# Tuning a minibinder against a cytokinin phosphoribohydrolase

The starting design was a 70-residue helical minibinder aimed at cytokinin riboside 5'-monophosphate phosphoribohydrolase from Alphaproteobacteria.

Target: MIKNKNINVCVFCGSKQGNKPCFLNNAKKLGYSISENKWNLVYGGGNQGLMGSLVDGFDSSRGDVISVVPISLNNKKILYENVSKKILVKNLLLRKQKMINLSDIIITLPGGFGTLDELLDILALNYLGIKKKKIIILNINKYWDPLKKLIENMKGYEFIDDLEKCNFYFFDTVDKTIKFIKNNL

Starting design: SYNIEKDFVKIMKNIIEYAKDLYKKFPYSKEEREEQVEIIFEHYAKDYPEEFYLIFRKRFEKKKEELVNL

Predicted structure:
Amino acid sequence: MIKNKNINVCVFCGSKQGNKPCFLNNAKKLGYSISENKWNLVYGGGNQGLMGSLVDGFDSSRGDVISVVPISLNNKKILYENVSKKILVKNLLLRKQKMINLSDIIITLPGGFGTLDELLDILALNYLGIKKKKIIILNINKYWDPLKKLIENMKGYEFIDDLEKCNFYFFDTVDKTIKFIKNNL
Amino acid sequence: SYNIEKDFVKIMKNIIEYAKDLYKKFPYSKEEREEQVEIIFEHYAKDYPEEFYLIFRKRFEKKKEELVNL
Repeated sequence: MIKNKNINVCVFCGSKQGNKPCFLNNAKKLGYSISENKWNLVYGGGNQGLMGSLVDGFDSSRGDVISVVPISLNNKKILYENVSKKILVKNLLLRKQKMINLSDIIITLPGGFGTLDELLDILALNYLGIKKKKIIILNINKYWDPLKKLIENMKGYEFIDDLEKCNFYFFDTVDKTIKFIKNNL
Repeated sequence: SYNIEKDFVKIMKNIIEYAKDLYKKFPYSKEEREEQVEIIFEHYAKDYPEEFYLIFRKRFEKKKEELVNL
């Protein structure tokens, strides 16, 4: 397997911190671990909650932070300004598409509707054969267990039939996530 | 009401100011600058009536290389 030193890891995550310290702590650890491996981070540009903690953990001396930002939100106080590059897009729909297109692998941290929207978008694109991105669902504190059950329900009721096409993997720790990425470069 | 000359000058001043600030802050390839100025143009021009937008679009295309090289 050929090692790619400049891989782009896209992270979908919430703009809020949640109700347990482990969410922020693991987001920060993920940011550090991505940079420790000299990978780049692609994310939505926010400075609050898990988004902020993710970038706070990232050592920008080892890799680049690339934010993808709708122009209508640019220069707002909610943006993380100390990034390596900011890519402007026309709207939230194109933000998702650009983030996916820039990424070599995708990790989903806990989050709300926006995070779930991003995750489901790439799962559907993989299922339809339009994309082939590896998707890690980082299931901190079992946050995504209800999603896991929902997906099992979709299969059980025969609304989906080939989950391997979706190309997703559940891990419960940052360390397992990083090990998987290293083994699948 | 809208004025073709005055409004286009305003749009171009806004694009130049925005692009210069953006280029100062971040490194971009020529191709990336082309994408960025296109998005900035749309941001300032999208709410004009269609007949004004089409005129501004045509004029913007003539100026685009200049904007990329700022």

The binder's first two helices and their connecting loop lay against the target's Lys85–Val89 strand and nearby Ile71. Binder residues Tyr18, Leu22, Ile39 and His43 covered the hydrophobic part of this site, Tyr28 and Gln36 hydrogen-bonded to the strand's backbone, and Glu32 and Glu35 paired with target lysines.

All structures and outcomes here are a model's predictions, and none was verified by experiment.

## Round 1: E35Q+I39L

Binder Glu35 formed a salt bridge with the target's Lys98, while Ile39 rested against the target's Ile71, Leu88 and Val89. Replacing both gave a much poorer predicted binder, which the model could not place reliably. Glutamine lacks the charge for the bridge and leucine branches differently, so either mutation may have been responsible.

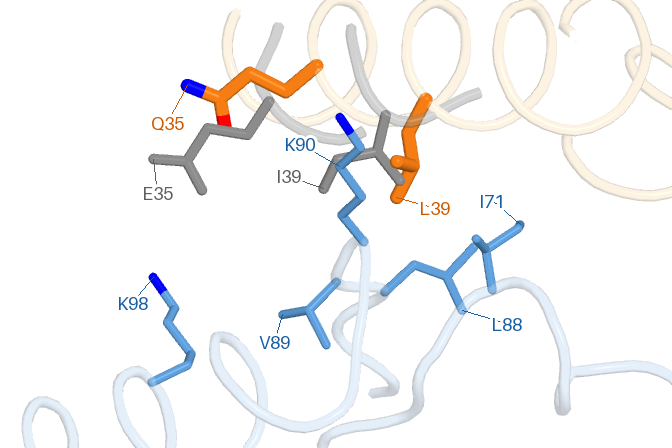
E35Q+I39L near target Ile71, Leu88, Val89 and Lys98, with old side chains gray, new ones orange and target residues blue. The close-ups each come from a single predicted structure, whose polar contacts are dashed; some don't hold up in repeat predictions, and the text doesn't count them.

## Round 2: F26Y+H43F

In the binder's loop, Phe26 lay along target residues Val83 to Lys86, and on helix 2, His43 met the target's Ile71. The predicted effect was positive, making this the running best.

Tyr26 added a hydrogen bond to the backbone of target Glu81, and Phe43 offered Ile71 a more hydrophobic ring. Either could account for the improvement.

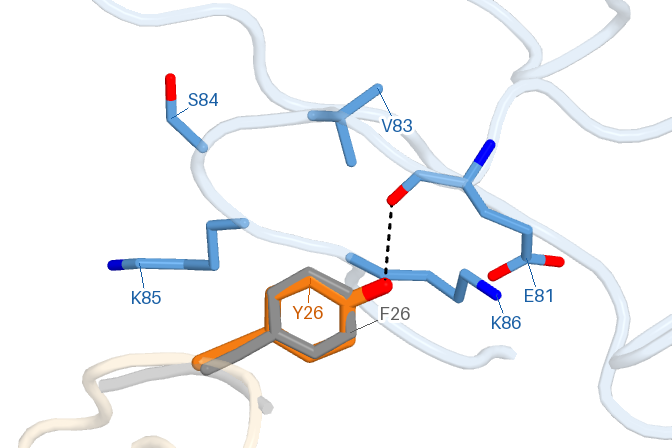
F26Y beside target Glu81 and Val83 to Lys86.

## Round 3: L22E+P27K+E35S

Binder Leu22 touched target Leu88, Pro27 grazed target Ser84 and Lys85, and Glu35 paired with target Lys98. This variant was expected to be a far weaker binder and had no dependable docked position. Plausible costs include a charge against hydrophobic Leu88, a new lysine near the target's lysines, and the loss of the bridging acid.

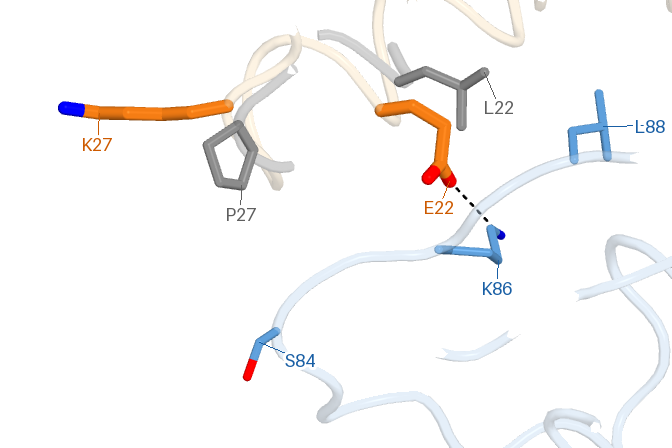
L22E+P27K near target Ser84, Lys86 and Leu88.

## Round 4: Y28T+E32R

Binder Tyr28 leaned on target Lys85 and hydrogen-bonded to the backbone of Lys86, while Glu32 made a salt bridge with that same Lys85. The result was a large predicted loss, with the binding geometry left uncertain. Threonine probably cannot match tyrosine's reach, and arginine would face the lysine with a like charge.

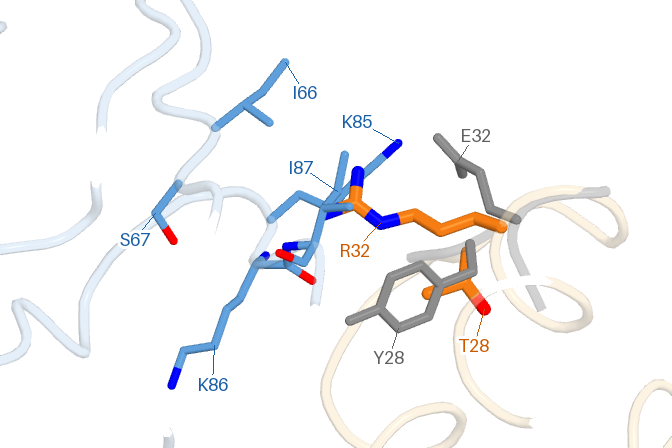
Y28T+E32R laid onto the earlier design's pose, near target Lys85, Lys86 and Ile87.

## Round 5: Y18H+F43L

Binder Tyr18 contacted target Ile71 and Leu88 and hydrogen-bonded to Asn74, while Phe43 also met Ile71. The pair was predicted to impair binding severely.

His18 only brushed Asn74, and binder Tyr26 lost its hydrogen bond. Leu43 still reached Ile71, which suggests that the shorter side chain at position 18 was the bigger problem.

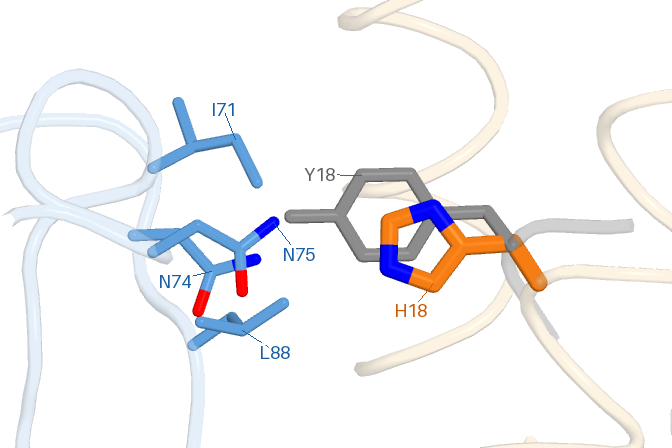
Y18H near target Ile71, Asn74 and Leu88.

## Round 6: I15V+P27D+K62E

Binder Ile15 and Lys62 had no consistent contact with the target, and Pro27 only skimmed it. Together the mutations produced a predicted gain and became the running best.

The contacts do not explain why: Val15 and Glu62 stayed off the interface, Asp27 just grazed target Lys85, and Tyr26 lost its hydrogen bond. A more negative binder may simply suit this lysine-rich site.

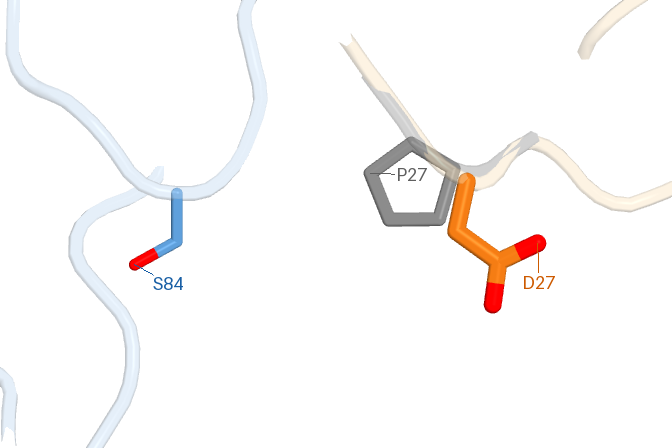
P27D beside target Ser84.

## Round 7: E35W+Q36M

Binder Glu35 held target Lys98, and Gln36 both touched target Leu88 and hydrogen-bonded to its backbone. Swapping them had a strongly negative predicted effect.

Met36 kept the contact with Leu88, and Trp35 now hydrogen-bonded to that residue's backbone, but the salt bridge was gone. Binder Ile39 also lost a contact with target Lys90. Extra hydrophobic bulk apparently could not replace the original polar pairings.

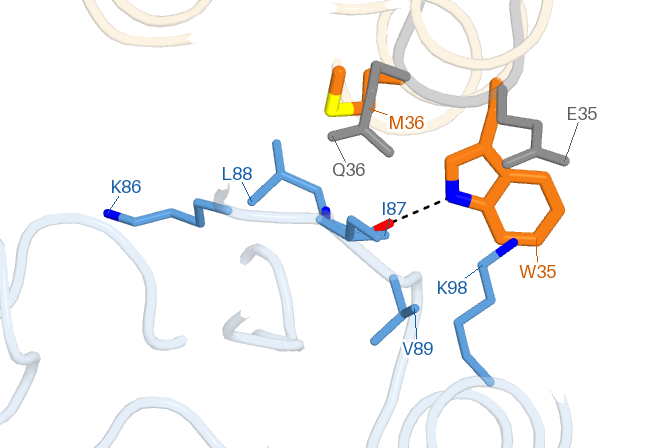
E35W+Q36M near target Lys86 to Val89 and Lys98.

## Round 8: E35D+I40W

Here the binder's Glu35, partner to target Lys98, changed along with Ile40, which sat against target Ile71. A much weaker binder was expected, and the model settled on no trustworthy arrangement. Aspartate keeps the charge but may be too short, while tryptophan may crowd the space beside Ile71.

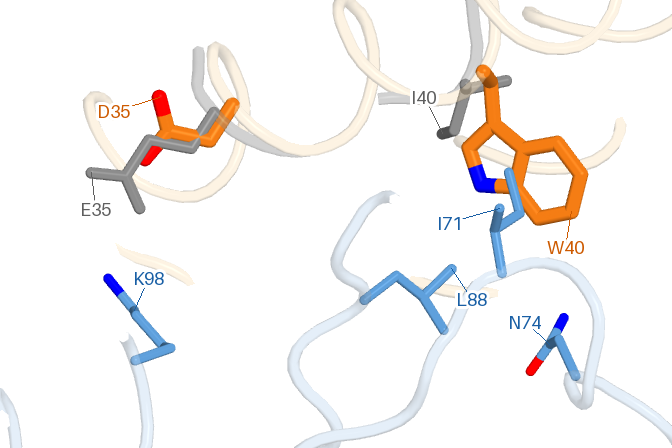
E35D+I40W near target Ile71, Asn74, Leu88 and Lys98.

## Round 9: I39V+E42D

Binder Ile39 nestled among target Ile71, Leu88, Val89 and Lys90, whereas Glu42 made no lasting contact. Shortening both was predicted to improve binding, and the variant took over as the running best.

Val39 kept the same neighbors, Asp42 now touched Lys90, and binder Glu38 gained a salt bridge to it. The smaller side chains may have let this lysine settle between the acids, although the binder's positively charged Arg57 also ended up close by.

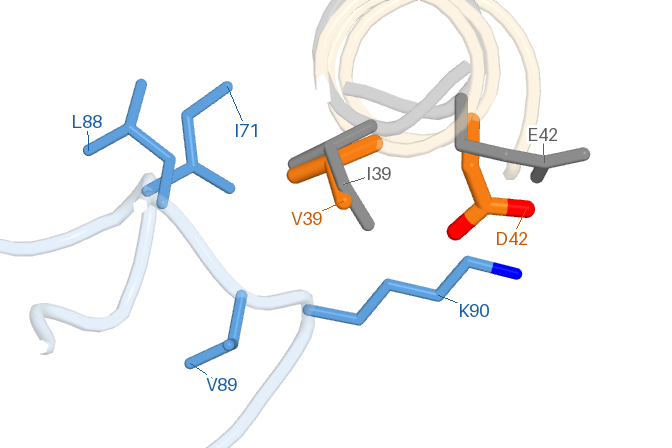
I39V+E42D near target Ile71, Leu88, Val89 and Lys90.

## Round 10: E35Y+D42R

Both binder acids met target lysines, Glu35 bridging to Lys98 and Asp42 touching Lys90. The predicted loss from replacing them was large.

Tyr35 lay against target Val89 with no salt bridge, and Arg42 put a positive charge near Lys90. Binder Glu38 and Val39 both lost hold of that lysine, consistent with repulsion displacing it.

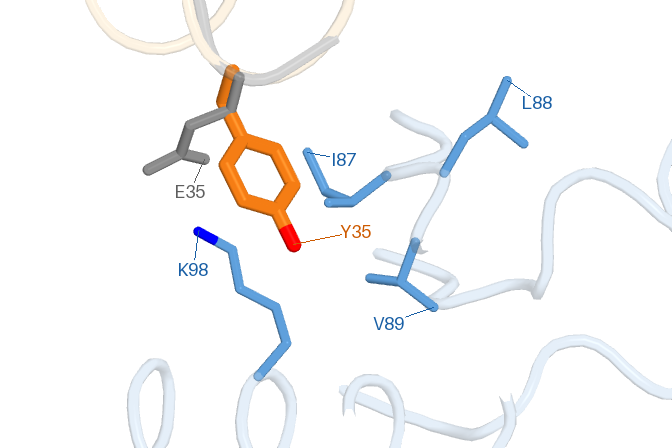
E35Y near target Val89 and Lys98.

## Round 11: Y18L+E32P

Binder Tyr18 spanned target Ile71, Asn74 and Leu88, and Glu32 paired with target Lys85. The variant was a far poorer predicted binder.

Leu18 made only glancing contacts and Pro32 no steady ones. Proline may also have strained helix 2. The binder's Tyr28 slipped off Lys85 and its Glu38 off target Lys90. Tyr26 regained contact with target Val83 and its hydrogen bond to Glu81, apparently too little to compensate.

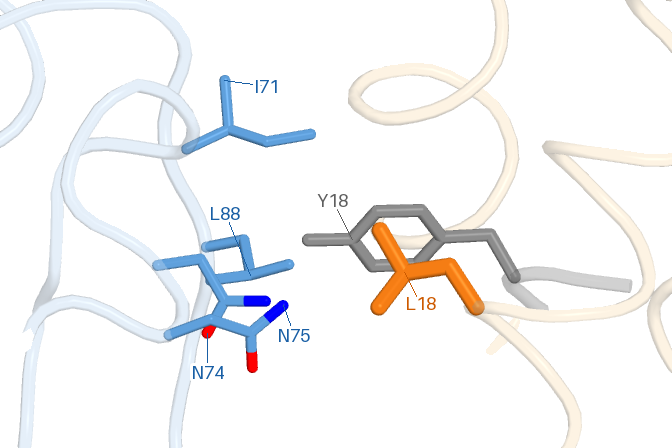
Y18L near target Ile71, Asn74 and Leu88.

## Round 12: Y28D+Q36D

Binder Tyr28 and Gln36 hydrogen-bonded to the target backbone at Lys86 and Leu88 respectively, and Tyr28 also touched Lys85 and Ile87. Two aspartates were predicted to impair binding greatly, leaving no credible docking. Aspartate is short and cannot normally donate a side-chain hydrogen bond, so negative charge alone seems insufficient here.

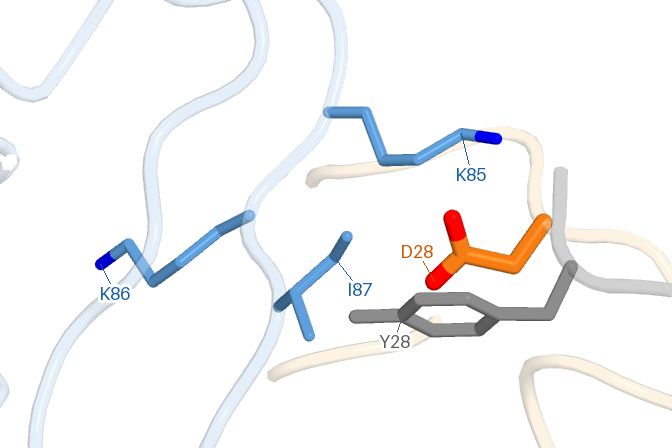
Y28D beside target Lys85, Lys86 and Ile87.

## Round 13: D27Q+Y28F+Q36L

Binder Asp27 lightly touched target Lys85, while Tyr28 and Gln36 gripped the strand's backbone. The predicted effect was sharply negative, and the binder's placement was unresolved. Phenylalanine and leucine offer similar bulk but no hydrogen-bonding groups, which points to those backbone bonds, though losing Asp27's charge may have contributed.

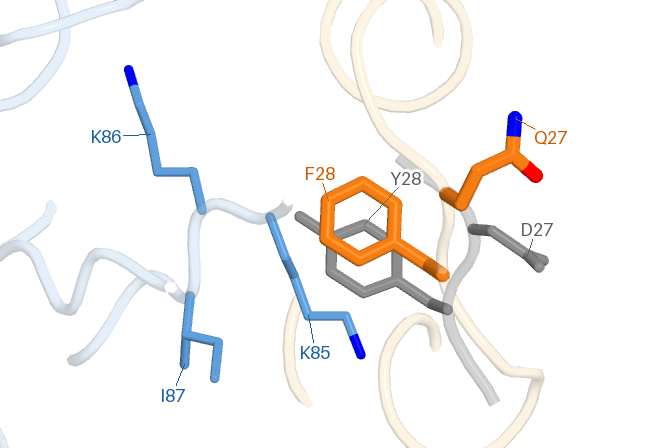
D27Q+Y28F beside target Lys85, Lys86 and Ile87.

## Round 14: E35I+F43Y

Binder Glu35 bridged to target Lys98, and Phe43 covered target Ile71. With both replaced, the design was expected to be a much weaker binder.

Tyr43 still met Ile71, but Ile35 scarcely reached Lys98, and binder Glu38 sat less snugly against target Lys90. The missing salt bridge is the likelier cause, though the added hydroxyl was never tested alone.

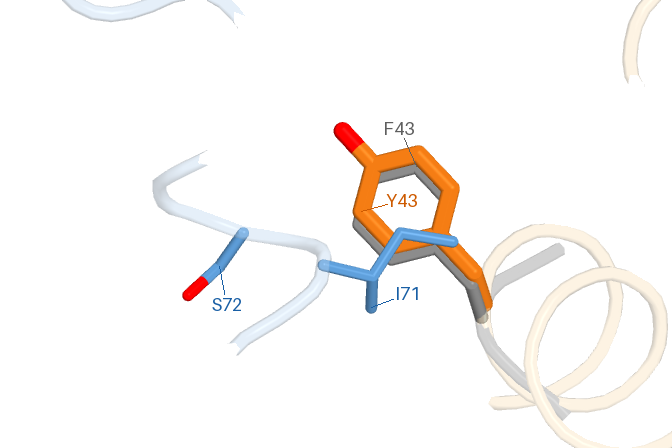
F43Y near target Ile71 and Ser72.

## Round 15: E32M+Q36E

Binder Glu32 paired with target Lys85, and Gln36 hydrogen-bonded to the backbone of target Leu88. This combination brought a steep predicted loss and no reliable model of the complex. Methionine cannot form the salt bridge, and glutamate, despite sharing glutamine's shape, lacks the amide donor that the backbone bond may need.

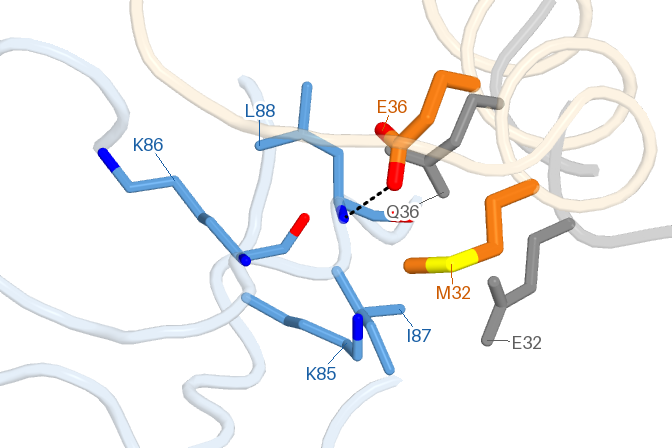
E32M+Q36E beside target Lys85 to Leu88.

## The final design

The overall best came from round 9 and carried I15V+F26Y+P27D+I39V+E42D+H43F+K62E. It was a far better predicted binder than the start, with a confidently modelled interface.

Final design: SYNIEKDFVKIMKNVIEYAKDLYKKYDYSKEEREEQVEVIFDFYAKDYPEEFYLIFRKRFEEKKEELVNL

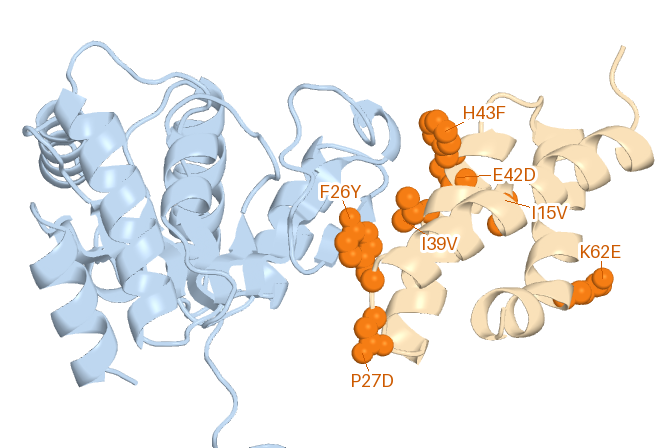
The final complex, with the target pale blue, the binder pale orange and side chains that differ from the start as orange spheres.

## What this target wants

Because mutations always came in groups, each position's importance is an inference. The predictions favor long, hydrogen-bonding side chains at binder positions 18, 28 and 36: Tyr18 for target Asn74, and Tyr28 and Gln36 for the strand's backbone. Around the target's Ile71 and Leu88, they favor hydrophobic cover from Leu22, a compact Val39, Ile40 and Phe43, with the ring of Tyr26 farther along the strand.

They also favor binder acids facing the target's lysines: Glu32 for Lys85, Glu35 for Lys98, and Glu38 with Asp42 for Lys90. Every variant that replaced Glu35, even with aspartate, was predicted to bind much more weakly. The models argue against placing positive charges near those lysines, trading the polar anchors for hydrophobic or shorter side chains, and putting a charge at position 22 or a bulky ring at 40.